The target is the sulfurtransferase complex subunit TusB from Alteromonas.

Target sequence: MLITISTPHLSATDKQFLTAAFEQTTSDIRVIFNGDGVYAPTLNGTFFDTLAHLEENESAQRFAYVSSDAVTRGACIPEHITPISYSEFAAISTKHKHWVSLS

Starting antibody Fv, numbered sequentially along each chain: VH: QVQLVESGGGVVQPGRSLRLSCASSGFTLSDYSMHWVRQPPGKGLEWVAFIYYGRDLKYYSDSVKGRFTISRDNSKNTVYLQMNSLRAEDTALYYCAREERRSRGNPVLAYWGQGTLVTVSS VL: EIVLTQSPSSLSASVQDRVTITCRASQVIINKLAWFQQKPGKAPKLLIYAGSTLQSGVPSRFRGSGSGTDFTLTISSLQPEDFATYYCQQYFLLIRTFGGGTKVDIK

Every structure here, and every gain, loss or tie, comes from computation rather than measurement.

## Candidate 1: heavy-chain 34

Phenylalanine in place of heavy-chain Met34, in CDR-H1, is predicted to improve binding. Neither residue makes steady contact with the target, so any benefit is presumably indirect. This becomes the running best.

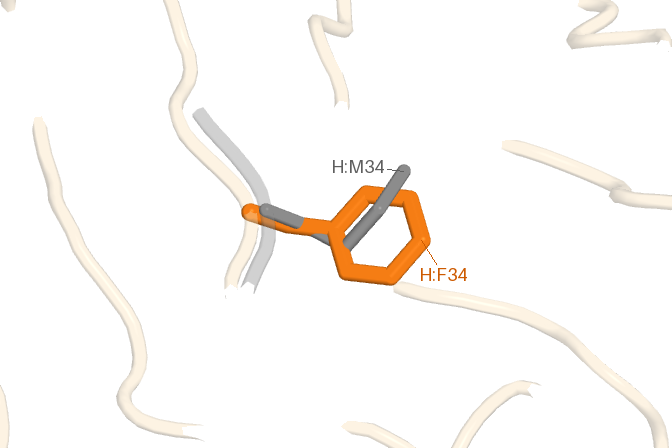
Heavy-chain Met34 (old side chain, gray) becomes phenylalanine (new, orange), with no target residue (blue in these close-ups) near enough to draw. Throughout, dashed lines are the polar contacts of just the one model drawn; the description keeps to bonds found in a majority of the models.

## Candidate 2: heavy-chain 50 and 59

With tyrosine in place of heavy-chain Phe50 and arginine in place of heavy-chain Tyr59, the design ranks far worse. In the running best, Phe50 rests against target His53, while Tyr59 packs against target Thr46 and Asp49 and hydrogen-bonds to the latter. The candidate has no reliable pose, and neither CDR-H2 mutation can be blamed individually.

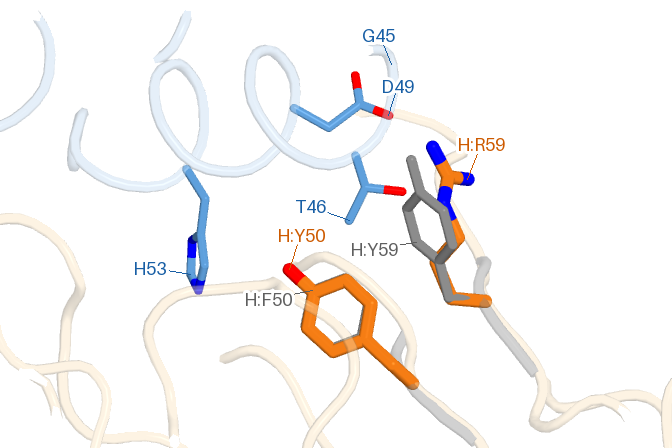
Heavy-chain Tyr50 and Arg59, overlaid on the earlier pose near target Thr46, Asp49 and His53.

## Candidate 3: heavy-chain 104

Threonine in place of heavy-chain Arg104 is predicted to be very harmful. From CDR-H3, the arginine hydrogen-bonds to the target's Phe22 backbone, lies against Glu23 and Thr26, and forms a salt bridge with Glu55. Threonine holds no steady contact, probably lacking the reach and charge this acidic patch favors. New packing elsewhere does not compensate, and Arg104 stays.

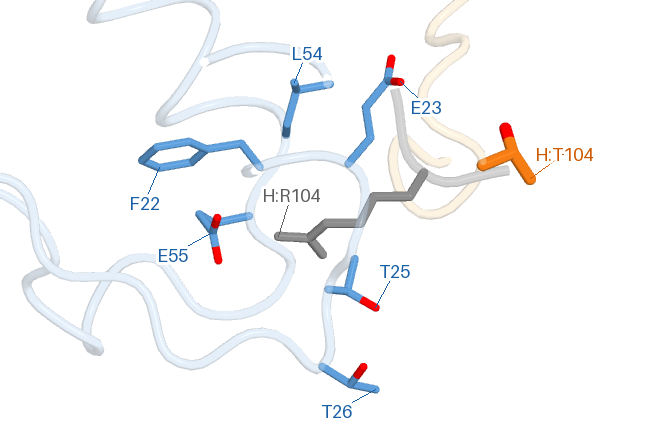
Threonine replacing heavy-chain Arg104, with target Phe22, Glu23, Thr26 and Glu55.

## Candidate 4: heavy-chain 33 and light-chain 93

Glutamate in place of heavy-chain Ser33, together with histidine in place of light-chain Leu93, gives a much poorer predicted binder. Glutamate packs against target His53, which serine only grazes, and histidine keeps leucine's contacts with target Thr46 and Phe47. However, heavy-chain Tyr53 and Arg104 lose their hydrogen bonds to the target backbone at Glu55 and Phe22, respectively. Either mutation could be responsible, and both are dropped.

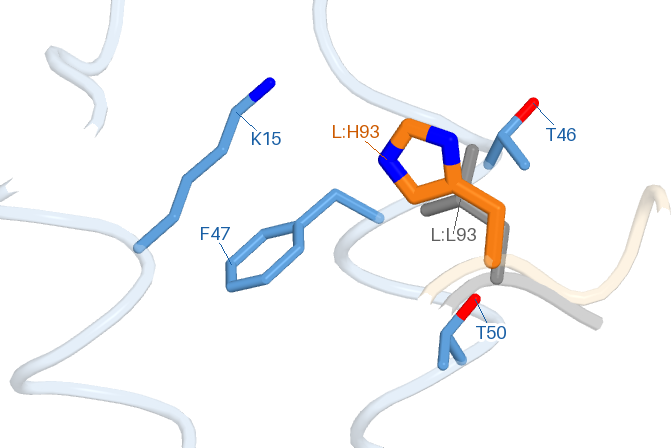
Histidine replacing light-chain Leu93, beside target Thr46 and Phe47.

## Candidate 5: light-chain 94

For threonine in place of light-chain Leu94, the predicted effect is strongly negative. This CDR-L3 leucine lies across Asp49, Thr50 and His53 on a target helix, and its backbone hydrogen-bonds to Thr50. The candidate cannot be placed confidently on the target, suggesting that leucine's size and nonpolar shape help seat the loop. Leu94 remains.

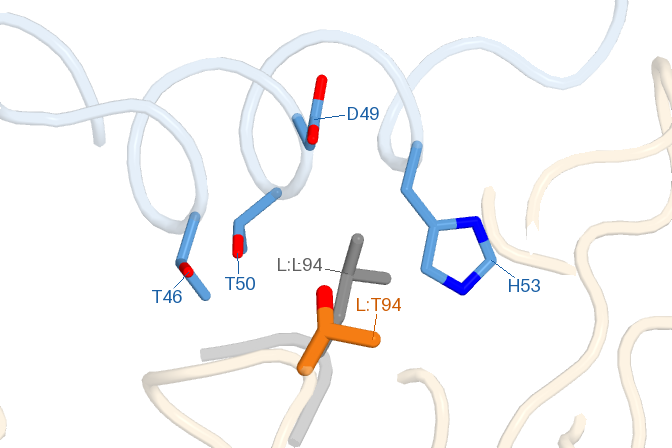
Light-chain Thr94, overlaid on the earlier pose with target Asp49, Thr50 and His53.

## Candidate 6: heavy-chain 52

Serine in place of heavy-chain Tyr52 is predicted to be helpful. The tyrosine packs against target His53 and Glu58 and hydrogen-bonds to Glu58, whereas serine merely brushes His53. Heavy-chain Arg55 also loses salt bridges to target Asp49 and Glu58 and a hydrogen bond to His80. These losses do not explain the gain, though a smaller residue may relieve crowding in CDR-H2. Ser52 joins the running best.

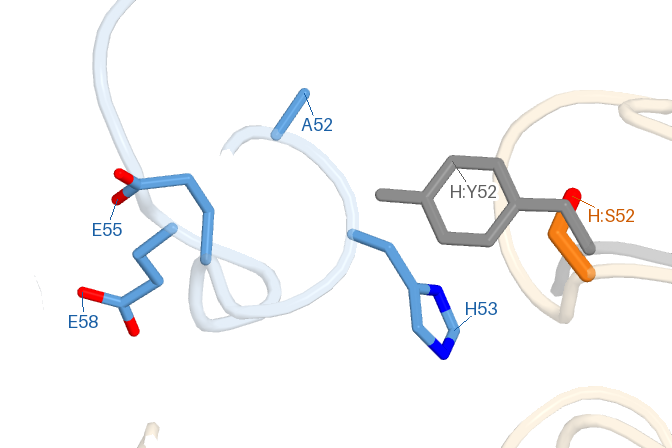
Serine replacing heavy-chain Tyr52, near target His53 and Glu58.

## Candidate 7: light-chain 51

Alanine in place of light-chain Gly51 ranks about level with the running best. This CDR-L2 position has no steady target contact either way. A backbone hydrogen bond appears between heavy-chain Arg55 and target Glu58 without a clear benefit, and glycine is retained.

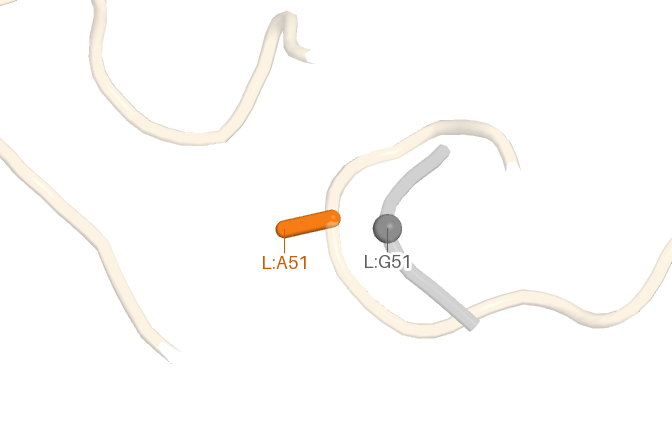
Alanine replacing light-chain Gly51, with no target residue close enough to draw.

## Candidate 8: heavy-chain 57 and light-chain 30

Combining proline in place of heavy-chain Leu57 with serine in place of light-chain Ile30 is predicted to impair binding. Proline preserves the packing against target Asp49, but serine scarcely reaches target Gln16, where isoleucine covers both Gln16 and Thr19. Lost nonpolar surface is a plausible cause, as is proline's constraint on the CDR-H2 backbone. Neither mutation is kept.

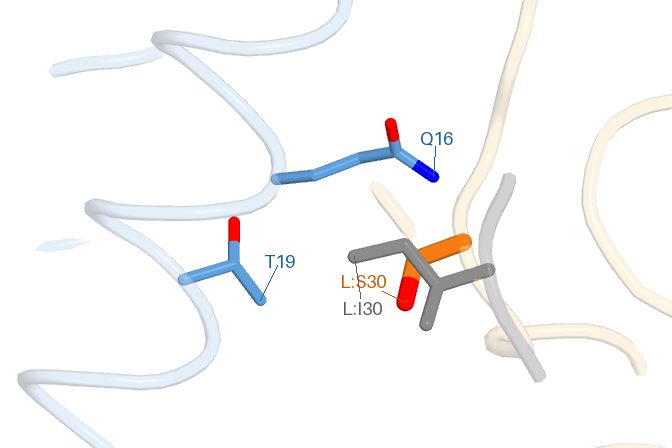
Serine replacing light-chain Ile30, beside target Gln16 and Thr19.

## Candidate 9: heavy-chain 103

Threonine in place of heavy-chain Ser103 is predicted to be harmless. Neither small polar residue steadily engages the target from this CDR-H3 position, so the extra methyl group apparently has little to act on. The running best is unchanged.

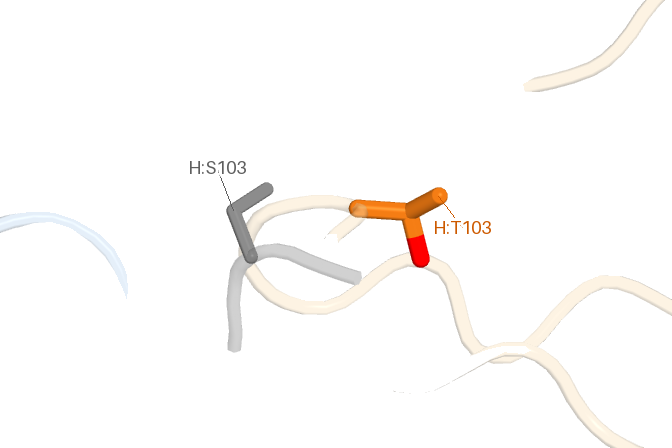
Threonine replacing heavy-chain Ser103, with no target residue in drawing range.

## Candidate 10: heavy-chain 33

Leucine in place of heavy-chain Ser33 ranks worse. Like serine, it only skims target His53. Heavy-chain Arg101 gains hydrogen bonds to the target's His53 and Leu54 backbone, but heavy-chain Phe50 and Tyr53 stop packing against His53, and Tyr53 loses its bond to the target's Glu55 backbone. That bond also disappears in the glutamate candidate, hinting that larger residues here disturb their neighbors. Serine stays.

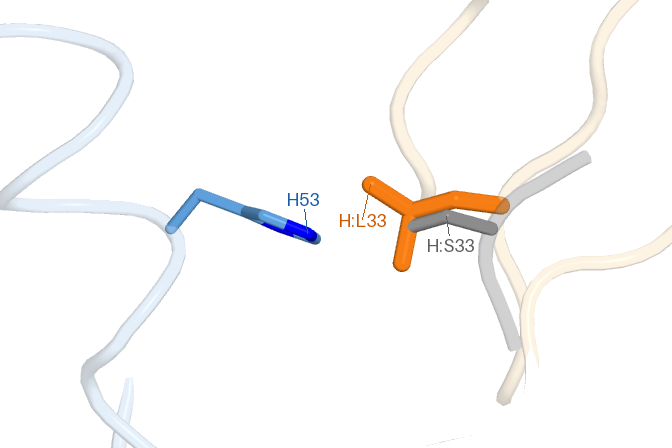
Leucine replacing heavy-chain Ser33, near target His53.

## Candidate 11: heavy-chain 105 and light-chain 93

Lysine in place of both heavy-chain Gly105 and light-chain Leu93 has a large negative predicted effect. The glycine lightly touches target Glu23 and Leu54, and the leucine packs against target Thr46 and Phe47. No dependable pose emerges. A charge beside Phe47 may be unfavorable, but the mutations cannot be separated, and both are discarded.

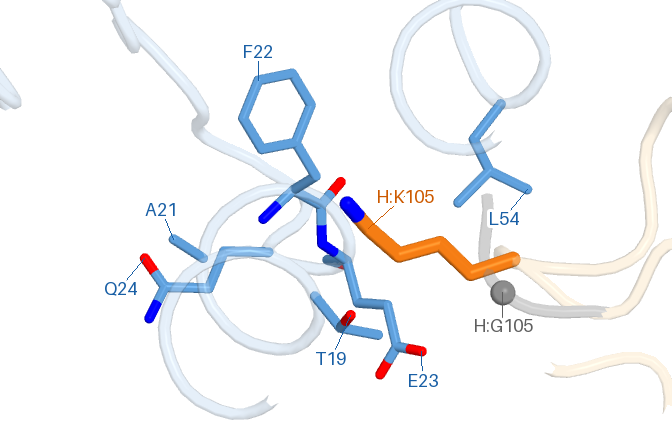
Heavy-chain Lys105, overlaid on the earlier pose near target Phe22, Glu23 and Leu54.

## Candidate 12: heavy-chain 105

With tyrosine in place of heavy-chain Gly105, the predicted effect is neutral. The ring goes well beyond glycine's slight contacts, packing against target Phe22, Glu23, Leu54 and Glu55 and hydrogen-bonding to Glu55. Heavy-chain Tyr53 and light-chain Phe92 also gain packing, but Tyr53 loses its bond to the target's Glu55 backbone, perhaps offsetting the gains. There appears to be room for bulk here, yet no advantage, so Gly105 remains.

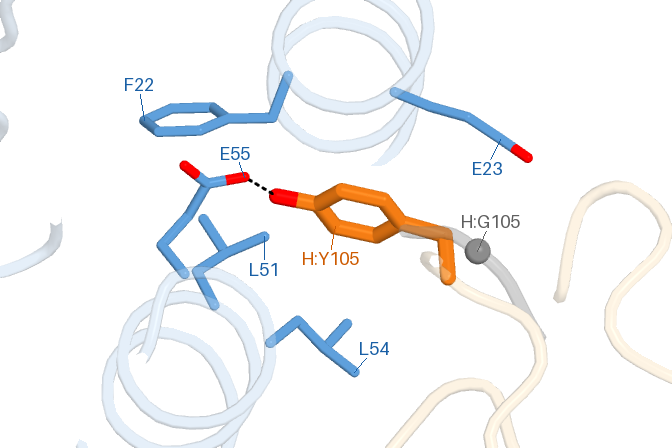
Tyrosine replacing heavy-chain Gly105, among target Phe22, Glu23, Leu54 and Glu55.

## Candidate 13: heavy-chain 107 and light-chain 95

Leucine in place of heavy-chain Pro107 and valine in place of light-chain Ile95 together make a better predicted binder. Leucine packs against target His53, where proline meets Leu54, and valine keeps isoleucine's contact with target Thr46. Heavy-chain Arg101 gains a hydrogen bond to the target's Leu54 backbone. Removing proline may let CDR-H3 settle more favorably, but the credit belongs to the pair, and both enter the running best.

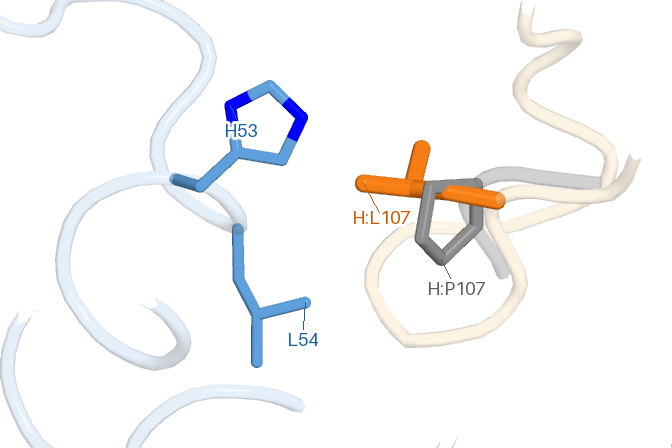
Leucine replacing heavy-chain Pro107, beside target His53 and Leu54.

## Candidate 14: light-chain 28 and 94

Histidine in place of light-chain Val28, with arginine in place of light-chain Leu94, is predicted to impair binding severely. Valine rests against target Ala12 and Gln16, and leucine spans target Asp49, Thr50 and His53. The candidate lacks a trustworthy pose. The earlier threonine result makes losing Leu94 a likely cause, although histidine may contribute. Neither is carried forward.

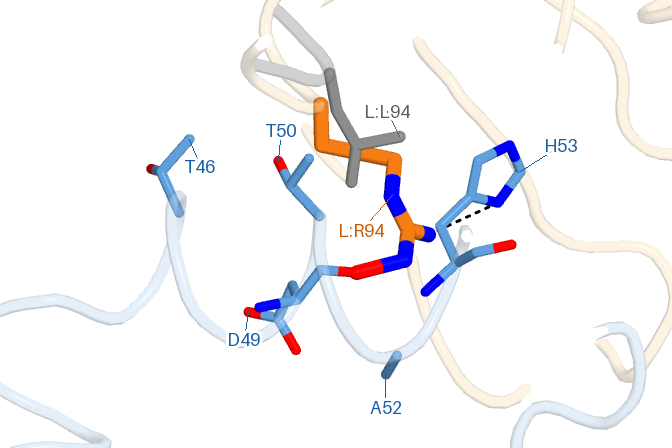
Light-chain Arg94, overlaid on the earlier pose with target Asp49, Thr50 and His53.

## Candidate 15: light-chain 51

Alanine in place of light-chain Gly51, now on the updated running best, again makes little predicted difference. Neither residue has a steady partner on the target, and Gly51 stays.

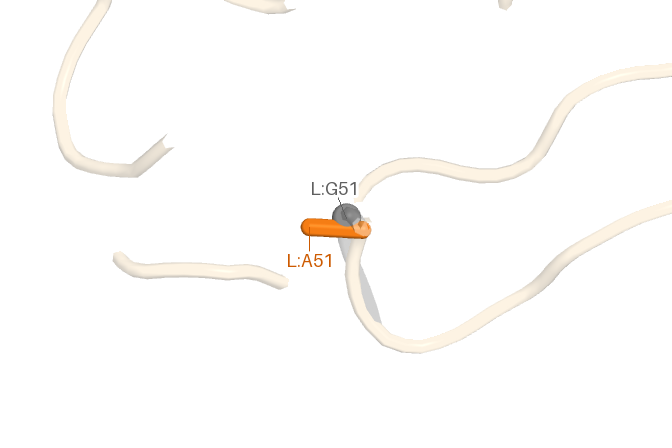
Alanine replacing light-chain Gly51, with no target residue near enough to show.

## Candidate 16: heavy-chain 102

Tyrosine in place of heavy-chain Arg102 leaves the ranking essentially unchanged. Neither side chain steadily touches the target, so this CDR-H3 charge seems dispensable. Heavy-chain Arg101 gains a hydrogen bond to the target's His53 backbone, while light-chain Phe92 loses contact with target Lys15. The mutation is not adopted.

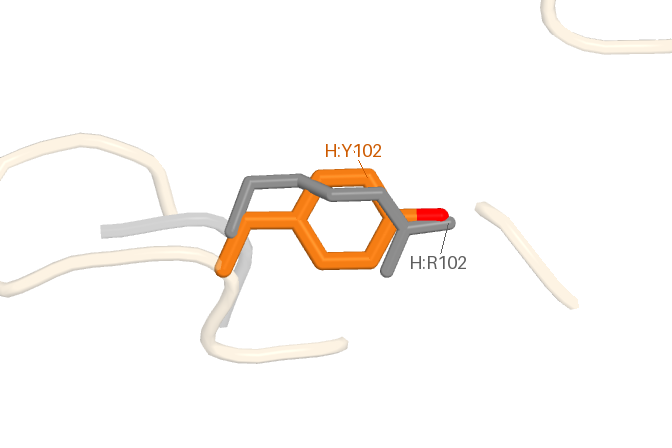
Tyrosine replacing heavy-chain Arg102, with no target residue close enough to draw.

## What the predictions favor

The overall best is candidate 13, carrying heavy-chain Phe34, Ser52 and Leu107 and light-chain Val95. It ranks far better than the start and has a confidently modelled interface.

Final sequences: VH: QVQLVESGGGVVQPGRSLRLSCASSGFTLSDYSFHWVRQPPGKGLEWVAFISYGRDLKYYSDSVKGRFTISRDNSKNTVYLQMNSLRAEDTALYYCAREERRSRGNLVLAYWGQGTLVTVSS VL: EIVLTQSPSSLSASVQDRVTITCRASQVIINKLAWFQQKPGKAPKLLIYAGSTLQSGVPSRFRGSGSGTDFTLTISSLQPEDFATYYCQQYFLLVRTFGGGTKVDIK

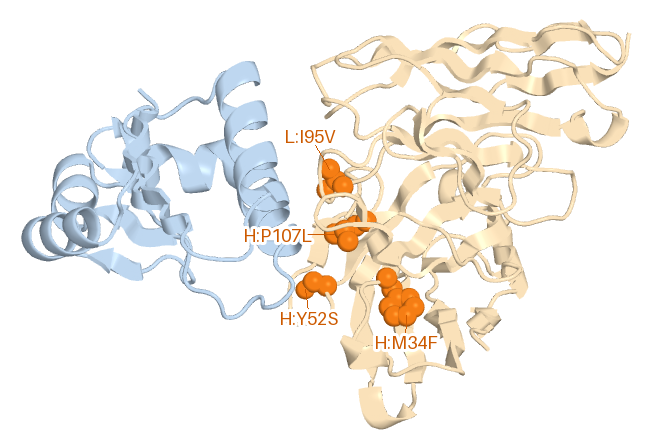
The final complex, with the target pale blue, the binder pale orange and side chains that differ from the start as orange spheres.

The predictions favor nonpolar and aromatic cover for the target helix spanning Thr46 to Leu54. Light-chain Leu94 has the clearest support, flanked by Phe92, Leu93 and Val95, with heavy-chain Phe50, Leu57, Tyr59 and Leu107 completing the patch. Light-chain Val28 and Ile30 add nonpolar contact around target Gln16.

The target's acidic residues suit long, positive side chains: heavy-chain Arg104 at Glu55, light-chain Lys32 at Glu23, and heavy-chain Arg55, whose salt bridges to Asp49 and Glu58 are present again in this design. Of these, only Arg104 is tested directly. Heavy-chain Tyr53, Tyr59, Glu99 and Arg101 supply further hydrogen bonds.

Near target His53, the predictions prefer small serines at heavy-chain 33 and 52. They argue against adding bulk there, shortening heavy-chain Arg104, or making light-chain 94 polar, and they do not reward extra contacts for their own sake.